Researcher: How does a small protein grip a site where acidic and basic side chains crowd together beside exposed hydrophobic patches? The target is a phosphoribulokinase/uridine kinase domain-containing protein: MLLTLTGGAGAGKTTLATALAADAPRTPVKVLHGDDYYFRTPERGVWTPDEAGVPRLDAGDPRSLDTDRLTQDTDAALEAAEFVIVDGMFAHHIAPRAPHLRFDVFVDLPADLRLARKIRRKCLSENFPLEVLLRNYVEHRREAHYRHVEPARHSCDLVVDGMLAPHILARQVWEAVTNQGLAKPSWSQLE

The starting design is a 64-residue minibinder: MSVEIYKEGKYIFVFFRAKDYKKIYKEVEELVEKLRGLGLNLELFIYSDIGDKYYRFTIKIKIN

Structure prediction before any mutation:
Amino acid sequence: MLLTLTGGAGAGKTTLATALAADAPRTPVKVLHGDDYYFRTPERGVWTPDEAGVPRLDAGDPRSLDTDRLTQDTDAALEAAEFVIVDGMFAHHIAPRAPHLRFDVFVDLPADLRLARKIRRKCLSENFPLEVLLRNYVEHRREAHYRHVEPARHSCDLVVDGMLAPHILARQVWEAVTNQGLAKPSWSQLE
Amino acid sequence: MSVEIYKEGKYIFVFFRAKDYKKIYKEVEELVEKLRGLGLNLELFIYSDIGDKYYRFTIKIKIN
């Protein structure tokens, strides 16, 4: 079974993926992070110069993600695992060919809270320059989110409130999956 | 910090990953200056602001 977790940067997708894997009703579970699948060289992807003229990858554009490689790795994971969890701003774009059941989740968080979480993590904990983050947000990432990410909420099977704790969200997702008959109920089996 | 080196054709790619942006950017800039001082033809690329895990940089070196 494939679970996709889509939502804006800072919405908590990776934390939810970890909680889902820990609480899965069966094993093995494979987690794939879309952030690991961006192109690494300028021949592919969308690149714009920074303030010093150095090329920076536009991570808000789905053309910068190697979706074919993510899809191929998802196909391989589906042959080897009971559950495959894929997180990423564009996780809903993958179309694996391996036979599977699928459940698409949108992790919703207001833009101001997503930005605040990103600033706390990147600038306060990871020493990323705040002015660079804010300029990139205002000039590129805000519009890119509403163009490429937000519309997925209307096609996902479930929208979850990113304000809630990860263990609460994980329980909501597994309950919804179980109620649709996509996984064995957790109360009927030991792990 | 981790470093991965990959050769493809006439190019060497050096991929850097780290959690501290300013520290790794400074170290990569110093390396680029040293390599250019040795006469190497290279380009620097930034993956900052990608994902939740690491800051990433790539040096592309043309070998003749």

Modeller: It has to offset the cost of stripping water from charged groups while fitting the nonpolar surfaces. Every structure and outcome here comes from computation, with no measurement behind it.

Researcher: Call the best design so far the baseline; each candidate is built on it, and only an improvement replaces it. What about Y6E/K53R? Binder Y6 has no steady contact, while loop residue K53 touches target H33 and pairs with D36.

Modeller: Predicted affinity rises, making this the baseline. E6 forms a salt bridge with target R40, and R53 keeps lysine's partners while adding target D35. Either mutation could be responsible.

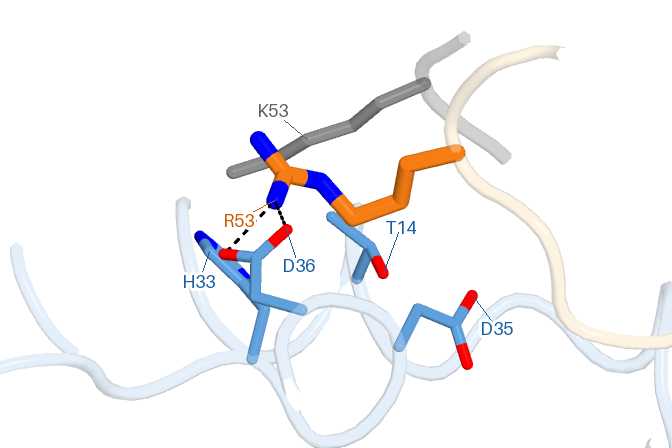
K53R near target H33, D35 and D36, with the old side chain gray, the new one orange and target residues blue. Dashes in these pictures mark polar contacts in a single prediction; the text goes by what most predictions agree on, which may be fewer bonds.

Researcher: And F15N/F45A? Binder F15 rests against target R40 and T41, and F45 against target P42, W47 and P55.

Modeller: It comes out far behind in the prediction, with no reliable placement. Removing both rings probably strips away important packing.

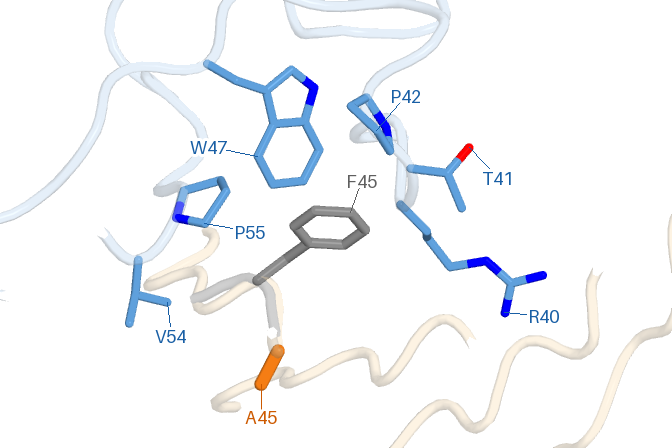
F45A laid onto the earlier pose, near target P42, W47 and P55.

Researcher: What about D20I/Y21F? Binder D20 hydrogen-bonds to target N127; helical Y21 touches target F128 and P129 and shares a backbone hydrogen bond with E126.

Modeller: Predicted binding is weaker. F21 keeps the ring contacts and I20 touches target E126, but both hydrogen bonds disappear, which may explain the decline.

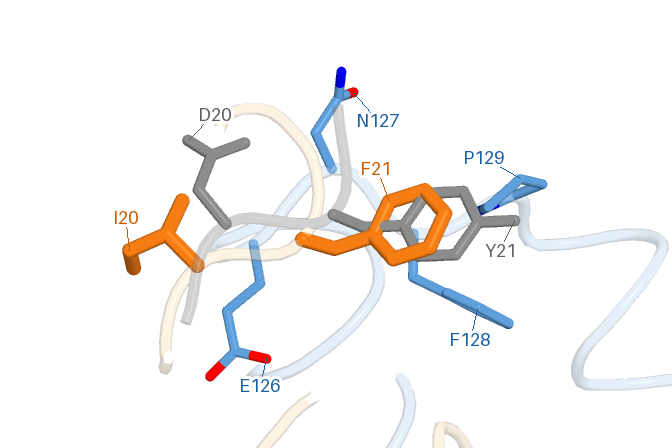
D20I/Y21F beside target E126, N127, F128 and P129.

Researcher: In I50E/T58R, binder I50 starts against target M89 and R141, while T58 hydrogen-bonds to the target's R40 backbone. What happens?

Modeller: The calculation strongly disfavors it and cannot place it with confidence. Burying a charge at 50 or crowding the backbone contact at 58 could be the cause.

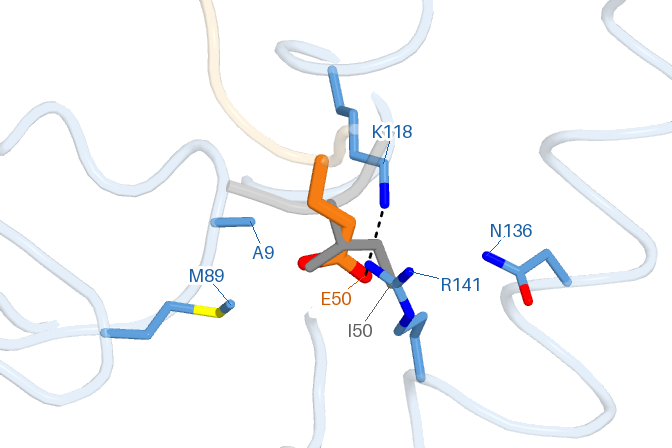
I50E near target M89, K118 and R141.

Researcher: How about Y21L/D52Y? Binder Y21 holds target E126, F128 and P129, and the backbone of loop residue D52 bonds to target D35.

Modeller: Predicted affinity falls. Y52 reaches target R56, K118, F128 and N136, but L21 has no steady partner, and the binder loses target N127. The new packing apparently cannot repay the losses.

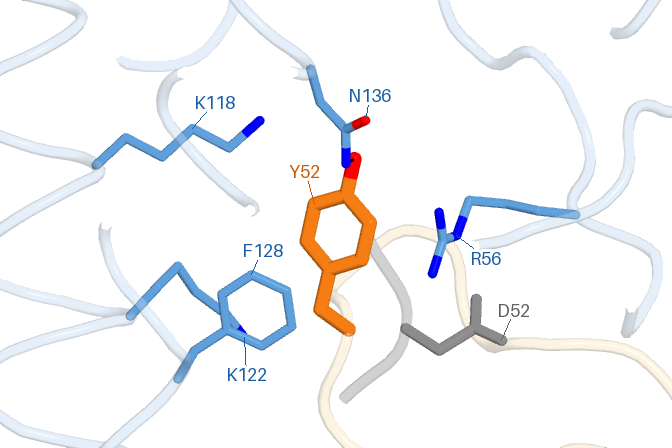
D52Y near target R56, K118, F128 and N136, with the old binder laid onto the new pose.

Researcher: And E6N/K60L? These binder strand residues form salt bridges with target R40 and E43, respectively.

Modeller: This candidate is less likely to bind, by the model. N6 only grazes target R40 and L60 makes no lasting contact, suggesting that at least one bridge matters.

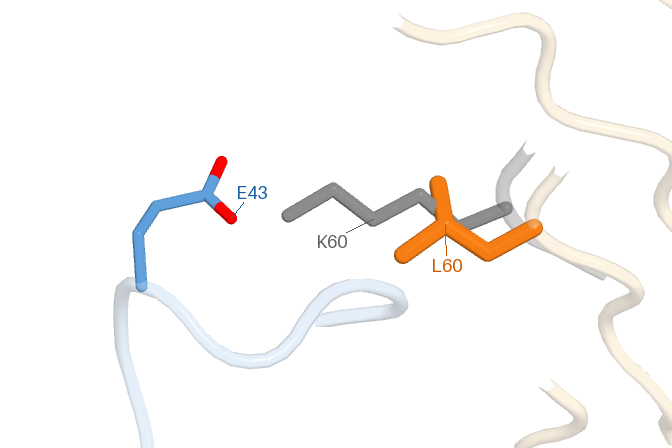
K60L beside target E43.

Researcher: What about E6D alone, at the glutamate that pairs with target R40?

Modeller: It comes out behind in the prediction. D6 keeps the charge but loses the bridge, probably because aspartate is one methylene shorter.

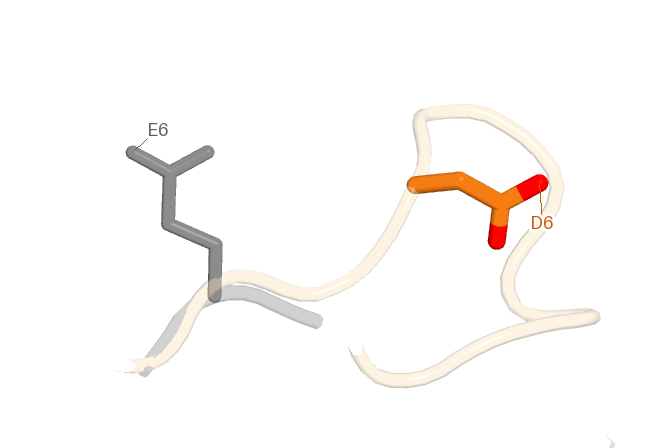
E6D, with the old binder laid onto the new pose.

Researcher: Take G51R/D52A. Binder G51, ending strand 3, brushes target D35, to which D52's backbone bonds.

Modeller: The calculation disfavors it. The binder shifts, with R51 hydrogen-bonding to target D35 and K122, while A52 makes little contact. Bonds to target E126 and N127 vanish, so losses may outweigh gains.

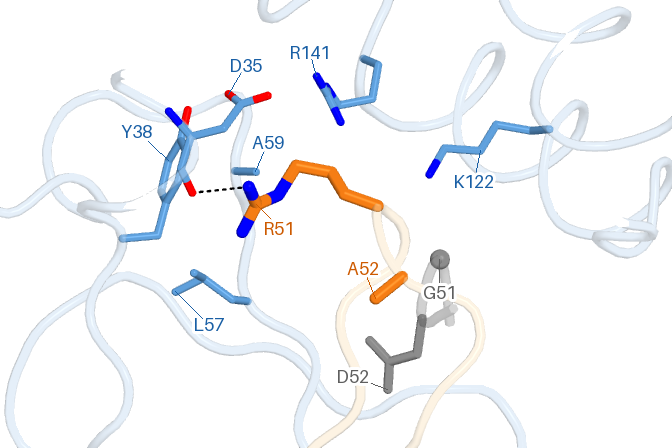
G51R/D52A near target D35 and K122, with the old binder laid onto the new pose.

Researcher: And D52R alone, at that same backbone contact with target D35?

Modeller: Predicted binding weakens. R52 sits close to target R121, where repulsion between positive charges is a likely penalty.

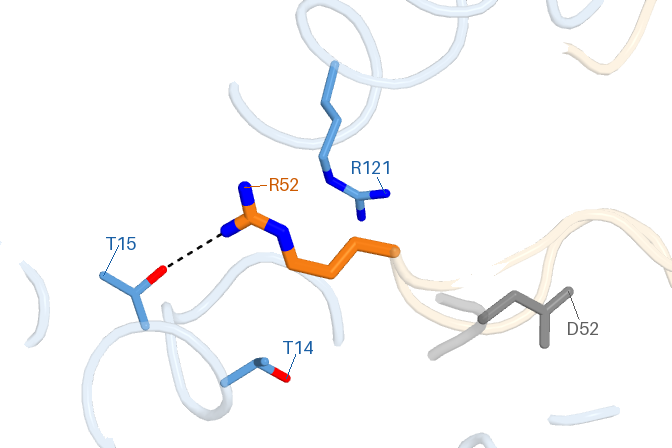
D52R near target T14, T15 and R121, with the old binder laid onto the new pose.

Researcher: What of Y47L/S48Y in strand 3? Binder Y47 bonds to the target's F39 backbone and touches its R40 and L57; S48 skims target R56 and nearby residues.

Modeller: Predicted affinity is about unchanged, so the baseline stays. L47 lies against target R40, W47 and L57, and Y48 against target R56, F128 and V132. Added packing may balance the lost bond to F39.

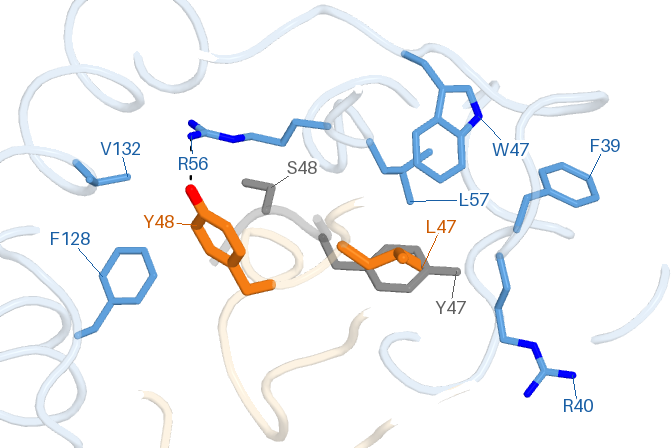
Y47L/S48Y among target R40, W47, R56, L57 and F128.

Researcher: What does G51N do, where the binder's glycine only brushes target D35?

Modeller: It comes out ahead in the prediction and becomes the baseline. N51 packs against target D35 and bonds to its backbone, while its own backbone bonds to target K122. The binder shifts: S48 gains backbone pairing with target P55, and Y47 picks up target P42 as F45 releases it. The benefit may reflect both the local bonds and this rearrangement.

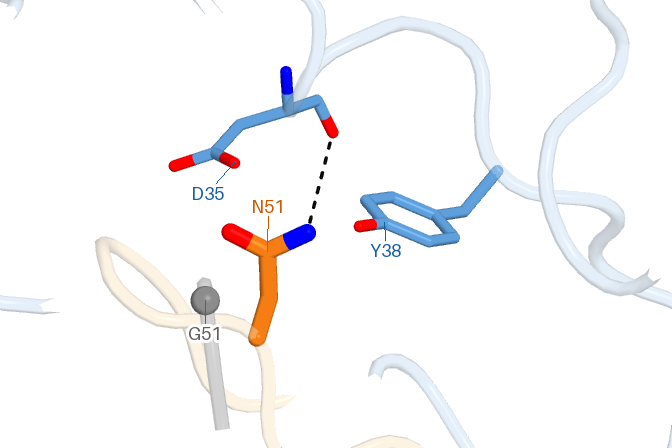
G51N beside target D35 and Y38, with the old binder laid onto the new pose.

Researcher: And N51G/R53K? Binder N51 holds target D35 and K122, and R53 lies against target H33 and D35.

Modeller: Predicted affinity falls sharply. G51 keeps the bond to target K122 and K53 pairs with target D36, but their D35 contacts and the P55 backbone pairing go. The drop exceeds the earlier gain from asparagine, hinting that arginine also contributes.

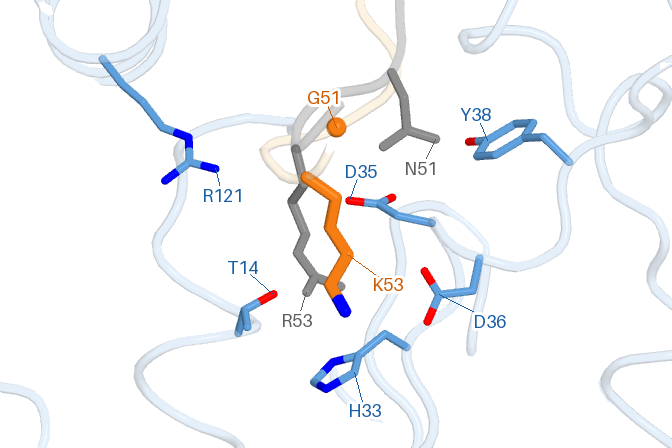
N51G/R53K near target H33, D35 and D36.

Researcher: What about F13T/R17N in strand 2? Binder F13 leans on target T41, and R17 grazes target D36.

Modeller: The model makes binding less likely. Neither replacement keeps a steady contact, so lost ring packing or lost charge attraction could account for it.

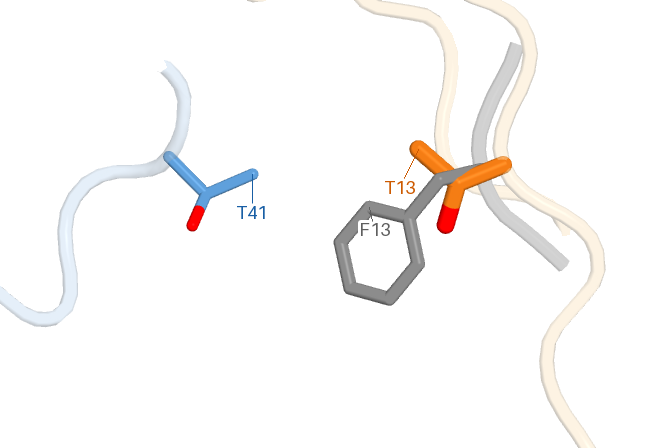
F13T beside target T41.

Researcher: And K22S/S48D? Binder K22 lightly touches target E126 and N127, while S48 pairs backbones with target P55 and L57.

Modeller: This pair is disfavored by the calculation. S22 stays peripheral, and D48 gains a salt bridge with target R56. However, the binder shifts and Y47 leaves target P42 and P55, so the bridge may come at the expense of strand alignment.

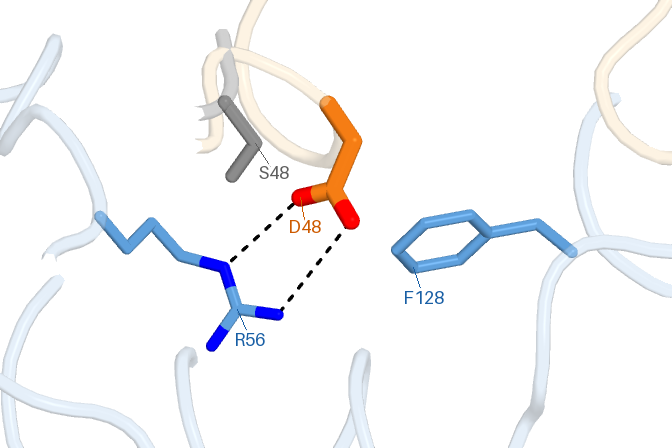
S48D near target R56 and F128, with the old binder laid onto the new pose.

Researcher: How does D20N/Y55F fare? Binder D20 bonds to target N127; Y55, in strand 4, bonds to target E126 and rests against it and F128.

Modeller: Predicted binding is stronger, and both mutations join the baseline. N20 makes only glancing contact, F55 nestles against target K122, E126 and F128, and binder D52 gains a salt bridge with target K13. That bridge and the ring packing may outweigh the lost hydrogen bonds, though neither mutation can be credited alone.

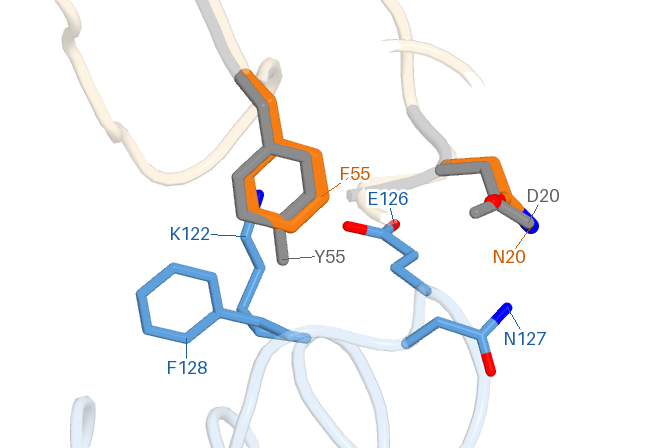
D20N/Y55F beside target K122, E126, N127 and F128.

Researcher: Consider I50L/F55R. Binder I50 now touches target R56 and F128, with a backbone bond to R141; F55 covers target K122, E126 and F128.

Modeller: Predicted binding is much weaker. The binder moves, L50 retains only target F128, and R55 ends up against target V54. Binder Y21 also loses target E126 and P129. Altered branching or the missing ring may unsettle this whole patch.

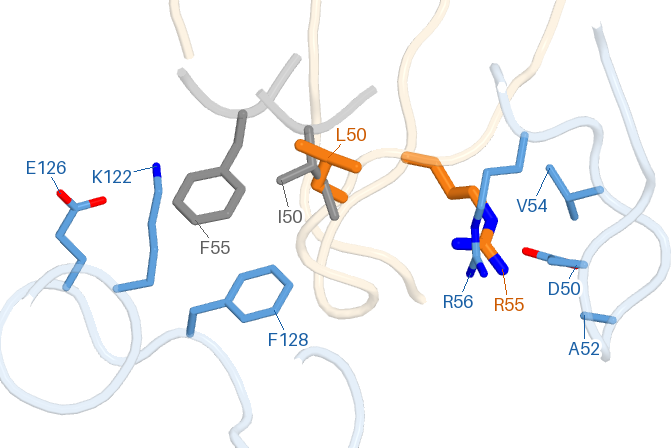
I50L/F55R with target V54, R56, K122, E126 and F128.

Researcher: And D52A alone? Binder D52 now forms salt bridges with target K13 and R121, touches A9, and bonds to G10 and D35, despite the latter's like charge.

Modeller: Predicted affinity drops. A52 keeps just a backbone bond to target R121, suggesting that the carboxylate's attractions outweigh its repulsion from D35.

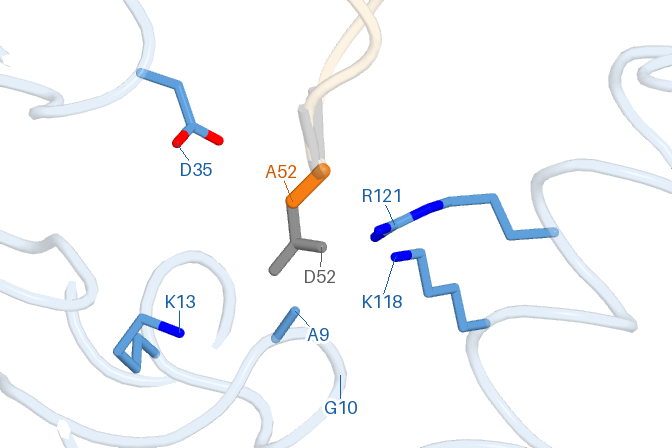
D52A among target A9, G10, K13, D35 and R121.

Researcher: What about N51K/D52E, where binder N51 holds target D35 and K122, and D52 bridges target K13 and R121?

Modeller: It lands far behind in the prediction, without a dependable binding arrangement. Longer side chains may not fit this turn, but there are no contacts to confirm that.

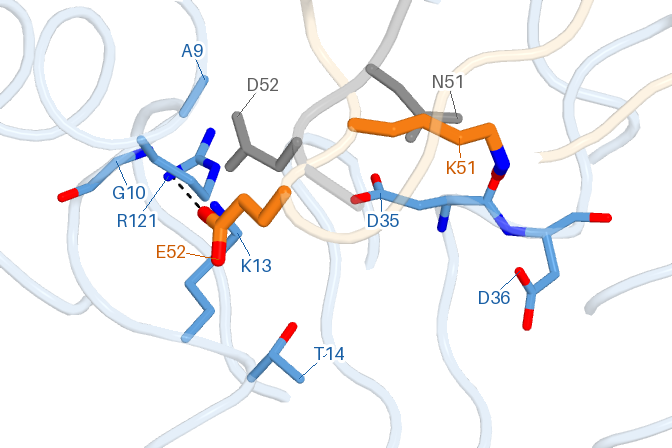
N51K/D52E near target G10, K13, D35 and R121.

Researcher: Which design is best overall?

Modeller: The one carrying Y6E/D20N/G51N/K53R/Y55F, which comes out far ahead of the start in the prediction and has a confidently modelled interface: MSVEIEKEGKYIFVFFRAKNYKKIYKEVEELVEKLRGLGLNLELFIYSDINDRYFRFTIKIKIN

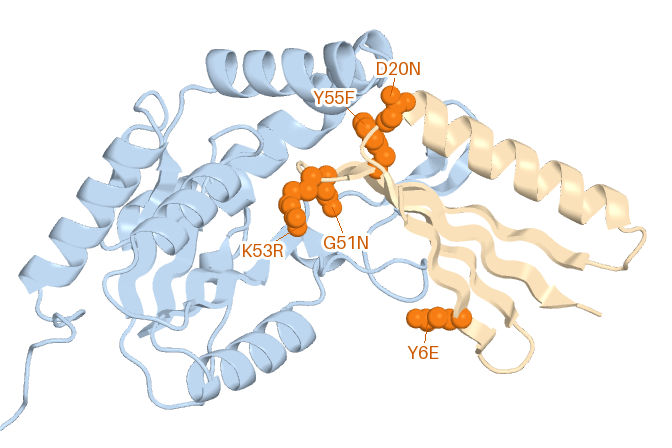
The final complex, with the target pale blue, the binder pale orange and side chains that differ from the start as orange spheres.

Researcher: So what does this target want from a binder?

Modeller: The predictions favor a closely fitted polar turn: asparagine at binder position 51 against target D35, aspartate at 52 between target K13 and R121, and probably arginine at 53 beside target H33, D35 and D36. They also favor glutamate at 6, long enough to reach target R40.

Paired mutations give less certain support to aromatic rings at binder positions 21 and 55 and isoleucine at 50 around target F128, to the phenylalanines at 13, 15 and 45, and to lysine at 60 facing target E43. Binder S48 pairs backbones with the target strand, with Y47 packed alongside, though an earlier pose tolerates Y47L/S48Y.

By the model, avoid shortening the acid at 6, removing or reversing the charge at 52, lengthening 51 and 52 together, or stripping rings from the hydrophobic patches. A new contact is no guarantee of stronger predicted binding when it displaces others.